# Mutating a nanobody against a Bacillota hydrolase family protein

The target is a gamma-glutamyl-gamma-aminobutyrate hydrolase family protein from Bacillota.

Target sequence: MKPIIGILPLFDEKKESYWMLPGYMKGIANAGGIPVMLPFIENIEDIKQLSENFDGFLFTGGPDIDPAYCHKVVSFC

Starting nanobody, numbered sequentially rather than by an antibody scheme: QVQLQESGGGLVQAGGSLRLSCAASGSISSYSVLGWYRQAPGKEREFVATIISGGMTYYADSVKGRFTISRDNAKNTVYLQMNSLKPEDTAVYYCAVATDLLSLFNPEDLYWGQGTQVTVSS

Co-folded model of the target and the binder:
Amino acid sequence: MKPIIGILPLFDEKKESYWMLPGYMKGIANAGGIPVMLPFIENIEDIKQLSENFDGFLFTGGPDIDPAYCHKVVSFC
Amino acid sequence: QVQLQESGGGLVQAGGSLRLSCAASGSISSYSVLGWYRQAPGKEREFVATIISGGMTYYADSVKGRFTISRDNAKNTVYLQMNSLKPEDTAVYYCAVATDLLSLFNPEDLYWGQGTQVTVSS
Repeated sequence: MKPIIGILPLFDEKKESYWMLPGYMKGIANAGGIPVMLPFIENIEDIKQLSENFDGFLFTGGPDIDPAYCHKVVSFC
Repeated sequence: QVQLQESGGGLVQAGGSLRLSCAASGSISSYSVLGWYRQAPGKEREFVATIISGGMTYYADSVKGRFTISRDNAKNTVYLQMNSLKPEDTAVYYCAVATDLLSLFNPEDLYWGQGTQVTVSS
């Protein structure tokens, strides 16, 4: 069963939109996980419920993705 | 491996304020989760506040509106501003860091500081 990895996005204030570079999702998928794009989470209780149903989380940031980091996140599960 | 050292604890009257600091030996930007926990005598260690990558902050219901977590990456320091303190806030406060959000609820996966005592007298 493939691990489910939640991916937390960036927010663009001018467009009022969540976003992430596709490499984050592709990196998780290539490492054998199922990527799930998440919004900003409002409260800690929601994070706790997500943590019970997800196998890991990836925080997005910067322009480049590190394949070793995505593989580490998936393999930890 | 990171070493964490809390400071700023002490004795304060109810309604008062304290600011806790957590100095890290390595870069705190390497950790996706930075948090504060506390343990009162005879009780289990409980979550207080966290600041995660992206800058989002989360608080236990018991401290919302009174406590503020922040970070200063240049100083490798995490802060907890505690206002409107109550006797119930009396505890040893621990700084903790992790690389994974799952660790937030799993104390075994966190890297812990030494702790600093906060005592709020009535």

All structures and outcomes here come from computer predictions of the interface, not from measurements.

## 1. S32G and L101A

This mutant is predicted to bind worse than the starting nanobody, which remains the template. Binder Ser32 in CDR1 rests against target Phe59, while Leu101 in CDR3 meets target Ile47, Phe57 and Phe59. The mutant cannot be placed reliably, but shortening both side chains plausibly leaves this hydrophobic patch uncovered.

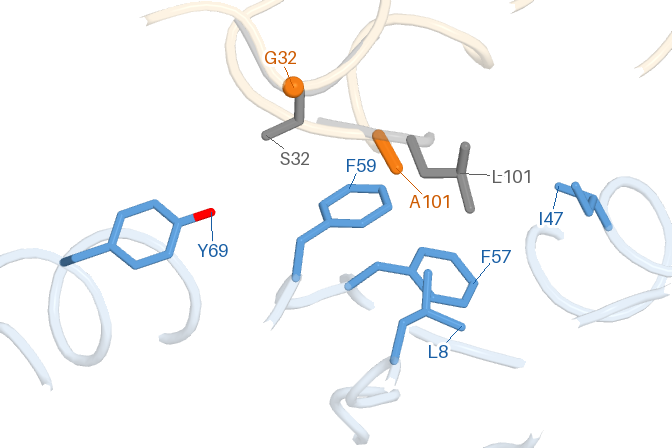
L101A and S32G overlaid on the template's pose near target Ile47, Phe57 and Phe59, with old side chains gray, new ones orange and target residues blue. The close-ups each come from a single predicted structure, whose polar contacts are dashed; only those that persist from model to model count as bonds in the text.

## 2. Y58T and F105W

Predicted affinity falls with this pair. Binder Tyr58 in CDR2 hydrogen-bonds to the backbone of target Ile41, and Phe105 in CDR3 covers target Ile44, Ile47 and Lys48. No dependable binding mode emerges; threonine may be too short, tryptophan too bulky, or both.

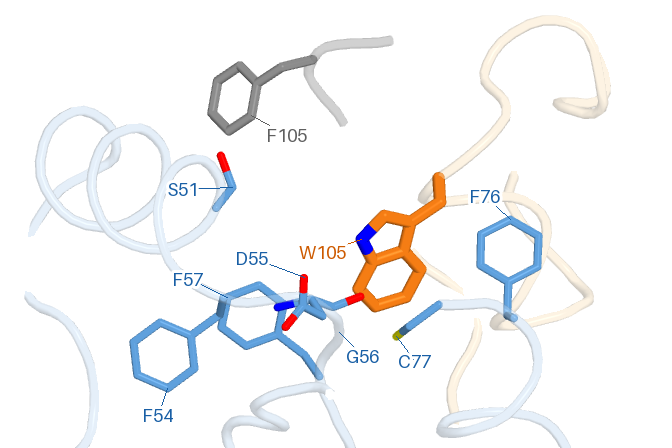
F105W superimposed on the template's pose, with target Ser51, Phe54, Phe57 and Phe76.

## 3. L101I

On its own, L101I is expected to hurt. Isoleucine matches leucine in size but branches nearer the backbone, which may alter the fit against target Ile47, Phe57 and Phe59. The mutant's placement is too uncertain to confirm that.

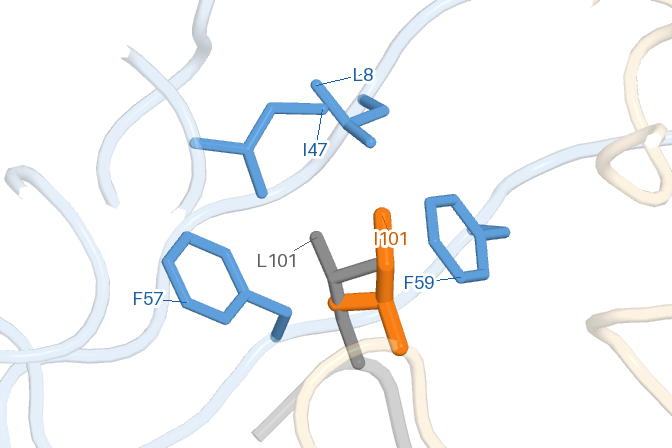
L101I beside target Leu8, Ile47, Phe57 and Phe59.

## 4. S32R and D100L

These mutations are predicted to weaken binding. A long, charged arginine replaces the small serine beside target Phe59, and leucine replaces a CDR3 aspartate that only grazes target Phe57 and Phe76. Crowding is possible, but without a trustworthy complex the cause stays open.

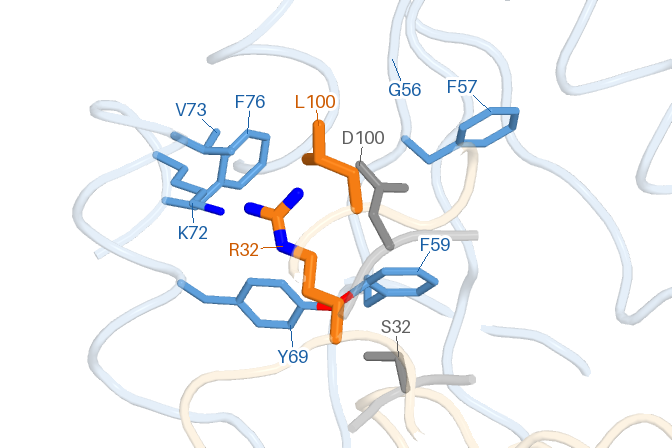
S32R and D100L with target Phe57, Phe59, Tyr69 and Phe76.

## 5. S32N and P107L

Predicted affinity rises, and both mutations enter the template. Binder Asn32 keeps serine's contact with target Phe59, and its longer amide side chain adds a hydrogen bond to target Tyr69. Neither residue at CDR3 position 107 touches the target consistently. The new bond is a likely explanation, though removing proline could also reshape the loop.

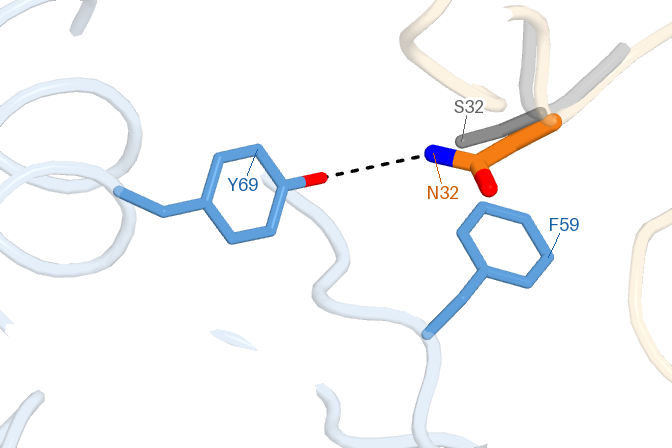
S32N next to target Phe59 and Tyr69.

## 6. Y59F and L101I

This mutant is far inferior to the new template by the score. Binder Tyr59 in CDR2, which only brushes target Ile44, loses its hydroxyl, and the complex has no reliable arrangement. Mutant 3 makes L101I the natural suspect, but Y59F may contribute.

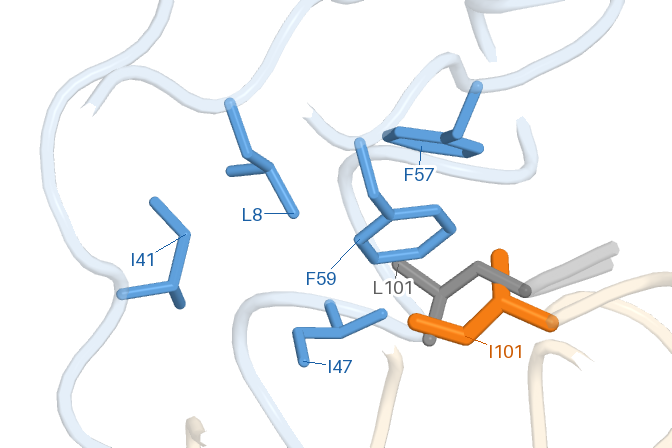
L101I among target Leu8, Ile41, Ile47, Phe57 and Phe59.

## 7. N32L, D100I and F105W

Predicted affinity drops sharply. Leucine at binder position 32 cannot make asparagine's hydrogen bond to target Tyr69, position 100 loses a peripheral charge, and position 105 brings a larger ring to the target helix carrying Ile44 and Ile47. The new contacts cannot be determined, but extra hydrophobicity is evidently not enough.

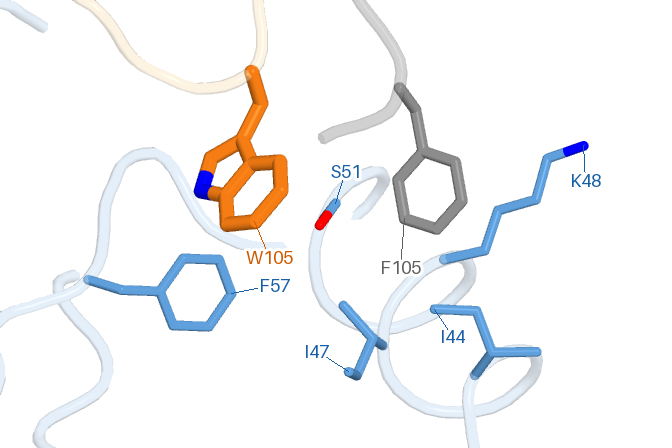
F105W overlaid on the template's pose, with target Ile44, Ile47, Lys48 and Ser51.

## 8. Y58M and L101I

Predicted binding is about unchanged, so the template stays. Binder Met58 gives up tyrosine's hydrogen bond but still lies against target Ile41, Ile44 and Ile47, while Ile101 retains leucine's partners. Elsewhere, binder Met56 gains target Leu8 and Ile41, and binder Ser53 loses target Phe59. Gains and losses may cancel, and the cost of L101I appears to depend on its surroundings.

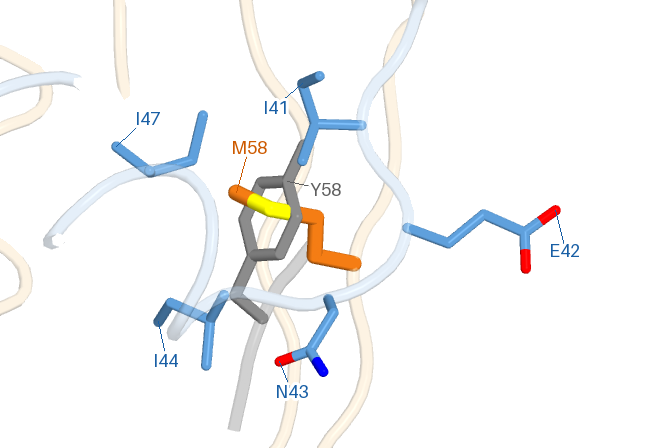
Y58M alongside target Ile41, Glu42, Asn43, Ile44 and Ile47.

## 9. I52L, Y58M and L102Q

This mutant is predicted to bind better and becomes the template. In CDR2, Leu52 preserves the contact with target Phe59, Met58 lies along target Glu42, Ile44 and Ile47, and Met56 picks up target Ile41. In CDR3, Gln102 keeps only target Phe57 from leucine's broader footprint.

Binder Asp61 also no longer sits near target Glu45, which may ease repulsion. Mutant 8 shares that relief without a net gain, so it is unlikely to be the whole explanation, and no single mutation can take the credit.

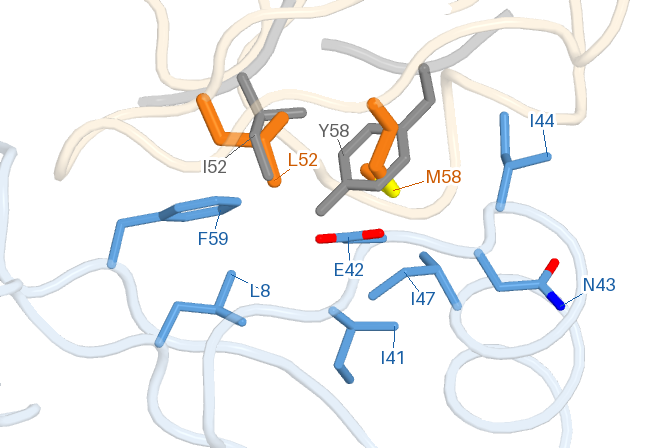
Y58M and I52L with target Ile41, Glu42, Ile44, Ile47 and Phe59.

## 10. V33S, G54T and F105S

Together these are predicted to weaken binding greatly. Binder position 33 stays at the fringe of target Phe59, and Thr54 gains contacts with target Leu8, Pro9, Phe40 and Thr60. However, binder Ser105 scarcely reaches the helix that phenylalanine covers, and Asn32 and Ser53 slip off target Phe59. Losing the aromatic ring probably outweighs whatever threonine adds.

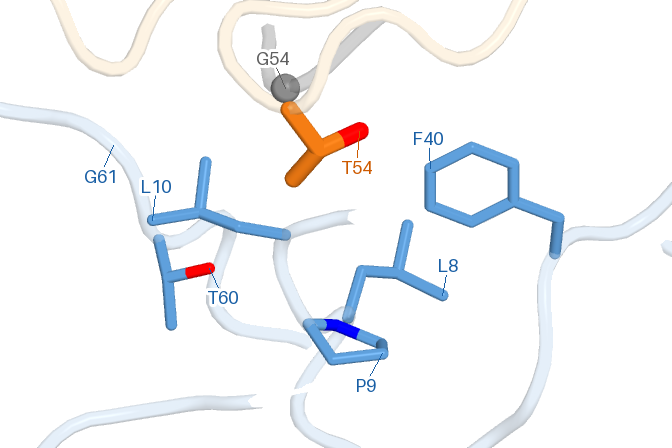
G54T near target Leu8, Pro9, Phe40 and Thr60.

## 11. G54I

This single mutation is predicted to strengthen binding and is carried forward. Binder Gly54 in CDR2 has no side chain and only skims the target. Isoleucine reaches target Leu8, Pro9, Leu10, Phe40 and Phe59, probably burying nonpolar surface that glycine leaves open. Nearby, binder Asn32 gains target Pro63, while Ser53 loses target Phe59.

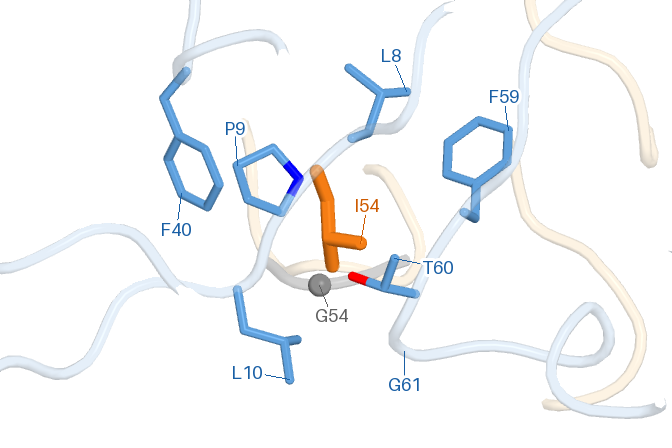
G54I among target Leu8, Pro9, Leu10, Phe40 and Phe59.

## 12. V33I and D109F

The pair is expected to hurt considerably. Direct contacts do not explain why: binder position 33 still hardly meets target Phe59, and CDR3 position 109 has no lasting partner before or after. The effect may be indirect, since binder Asn32, Ile54 and Leu101 lose target Pro63, Phe59 and Ile47, respectively.

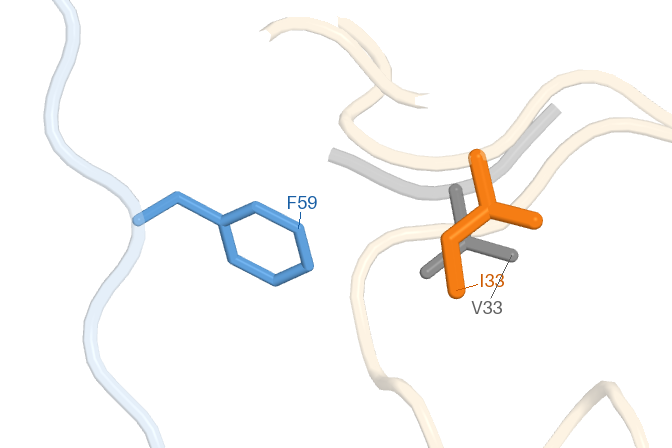
V33I beside target Phe59.

## 13. S29W, S30F and L101T

Predicted affinity falls steeply. Two CDR1 serines at the edge of target Pro63 become bulky aromatics, and binder Leu101 gives way to a shorter, polar residue. Threonine seems poorly suited to target Ile47, Phe57 and Phe59, although no credible pose is available to check this.

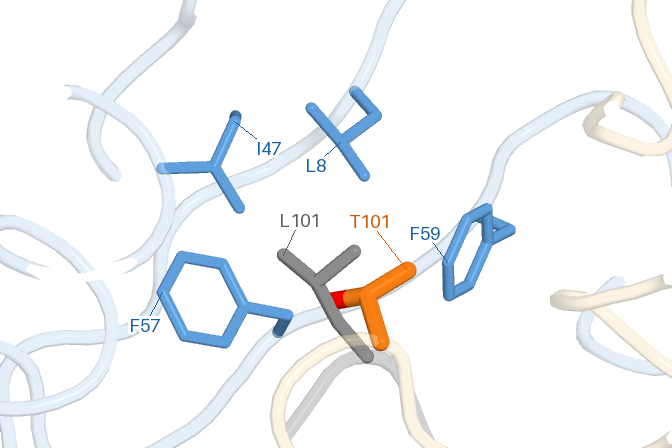
L101T superimposed on the template's pose, with target Leu8, Ile47, Phe57 and Phe59.

## 14. S29N, G55F and L101I

By the score, this mutant is much inferior. Binder Phe55 reaches target Leu10 and Phe40, but its neighbor Ile54 loses target Leu8, Pro9 and Leu10, suggesting that the two compete for one patch. Binder Ile101 also loses target Ile47, and position 29 loses its faint contact with target Pro63.

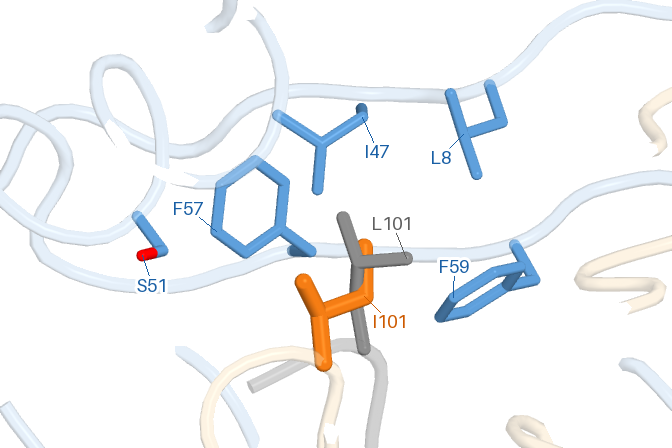
L101I with target Leu8, Ile47, Ser51, Phe57 and Phe59.

## 15. N32Y, L101V and L104I

This combination is predicted to bind far worse. In the current template, binder Asn32 touches target Phe59 and Pro63 and hydrogen-bonds to target Asp64, an arrangement that tyrosine may be too large to reproduce. Valine shortens the reach of binder position 101, while Leu104 has only a glancing contact with target Ile44 to lose. The mutant's own contacts are uncertain.

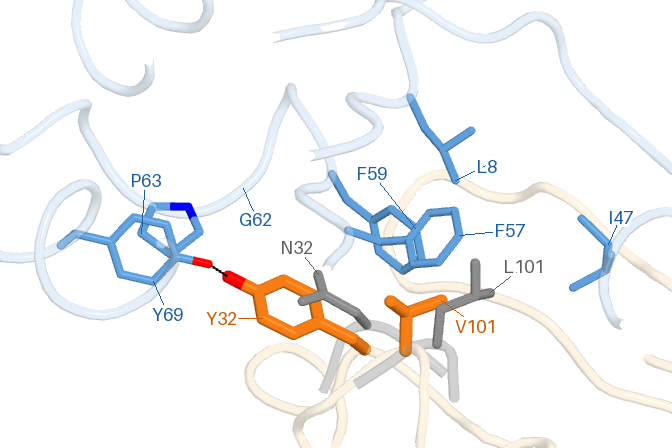
L101V and N32Y near target Ile47, Phe57, Phe59, Pro63 and Tyr69.

## 16. N32S, M58Y and Q102L

Restoring these starting residues lowers predicted affinity greatly. Binder Tyr58 regains its bond to the backbone of target Ile41, but the template's hydrogen bonds from Asn32 to target Asp64 and from Gln102 to the backbone of target Ser51 disappear. Binder Ile54 loses target Pro9 and Leu10, Met56 loses target Ile41, and Asp61 again approaches target Glu45. The template's three residues appear, as a group, to support packing beyond their own positions.

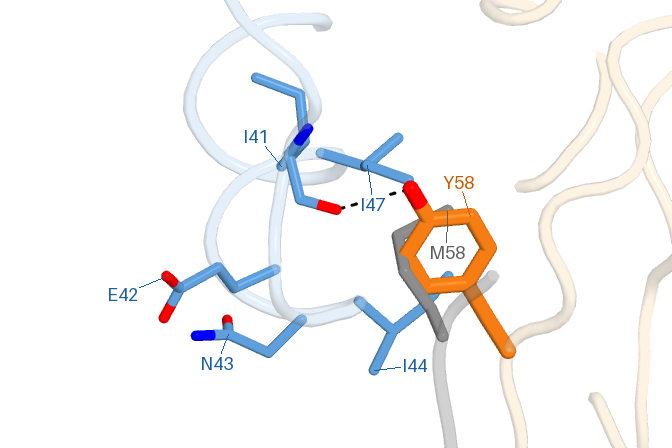
M58Y alongside target Ile41, Glu42, Asn43, Ile44 and Ile47.

## The resulting design and what the target favors

Mutant 11 is the best overall, carrying S32N, I52L, G54I, Y58M, L102Q and P107L. It is predicted to bind far better than the starting nanobody, with moderate confidence in its modelled interface.

Final sequence: QVQLQESGGGLVQAGGSLRLSCAASGSISSYNVLGWYRQAPGKEREFVATILSIGMTMYADSVKGRFTISRDNAKNTVYLQMNSLKPEDTAVYYCAVATDLQSLFNLEDLYWGQGTQVTVSS

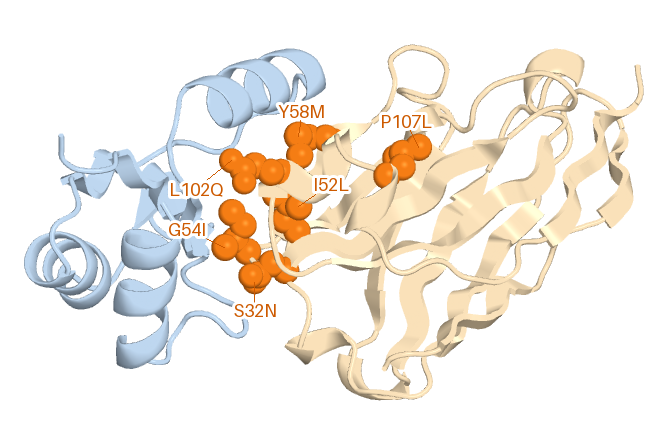
The final complex, with the target pale blue, the binder pale orange and side chains that differ from the start as orange spheres.

The predictions favor a closely fitted hydrophobic core. Binder Ile54, the only gain isolated by a single mutation, covers the patch around target Leu8, Leu10 and Phe40. Leucines at binder positions 52 and 101 meet target Phe59, Met56 meets target Phe40 and Ile41, and Phe47, Met58 and Phe105 lie against the target helix around Ile44. Beside this core, the favored combination has amides at binder positions 32 and 102, hydrogen-bonded to target Asp64 and the Ser51 backbone.

The predictions argue against replacing binder Leu101 or Phe105, or placing a bulky residue at position 55 beside Ile54. Mutants that add hydrophobic bulk at binder positions 29, 30, 100 or 109 also fare poorly, although each carries other mutations. Added nonpolar bulk looks most promising where it meets uncovered nonpolar target surface without displacing a neighbor.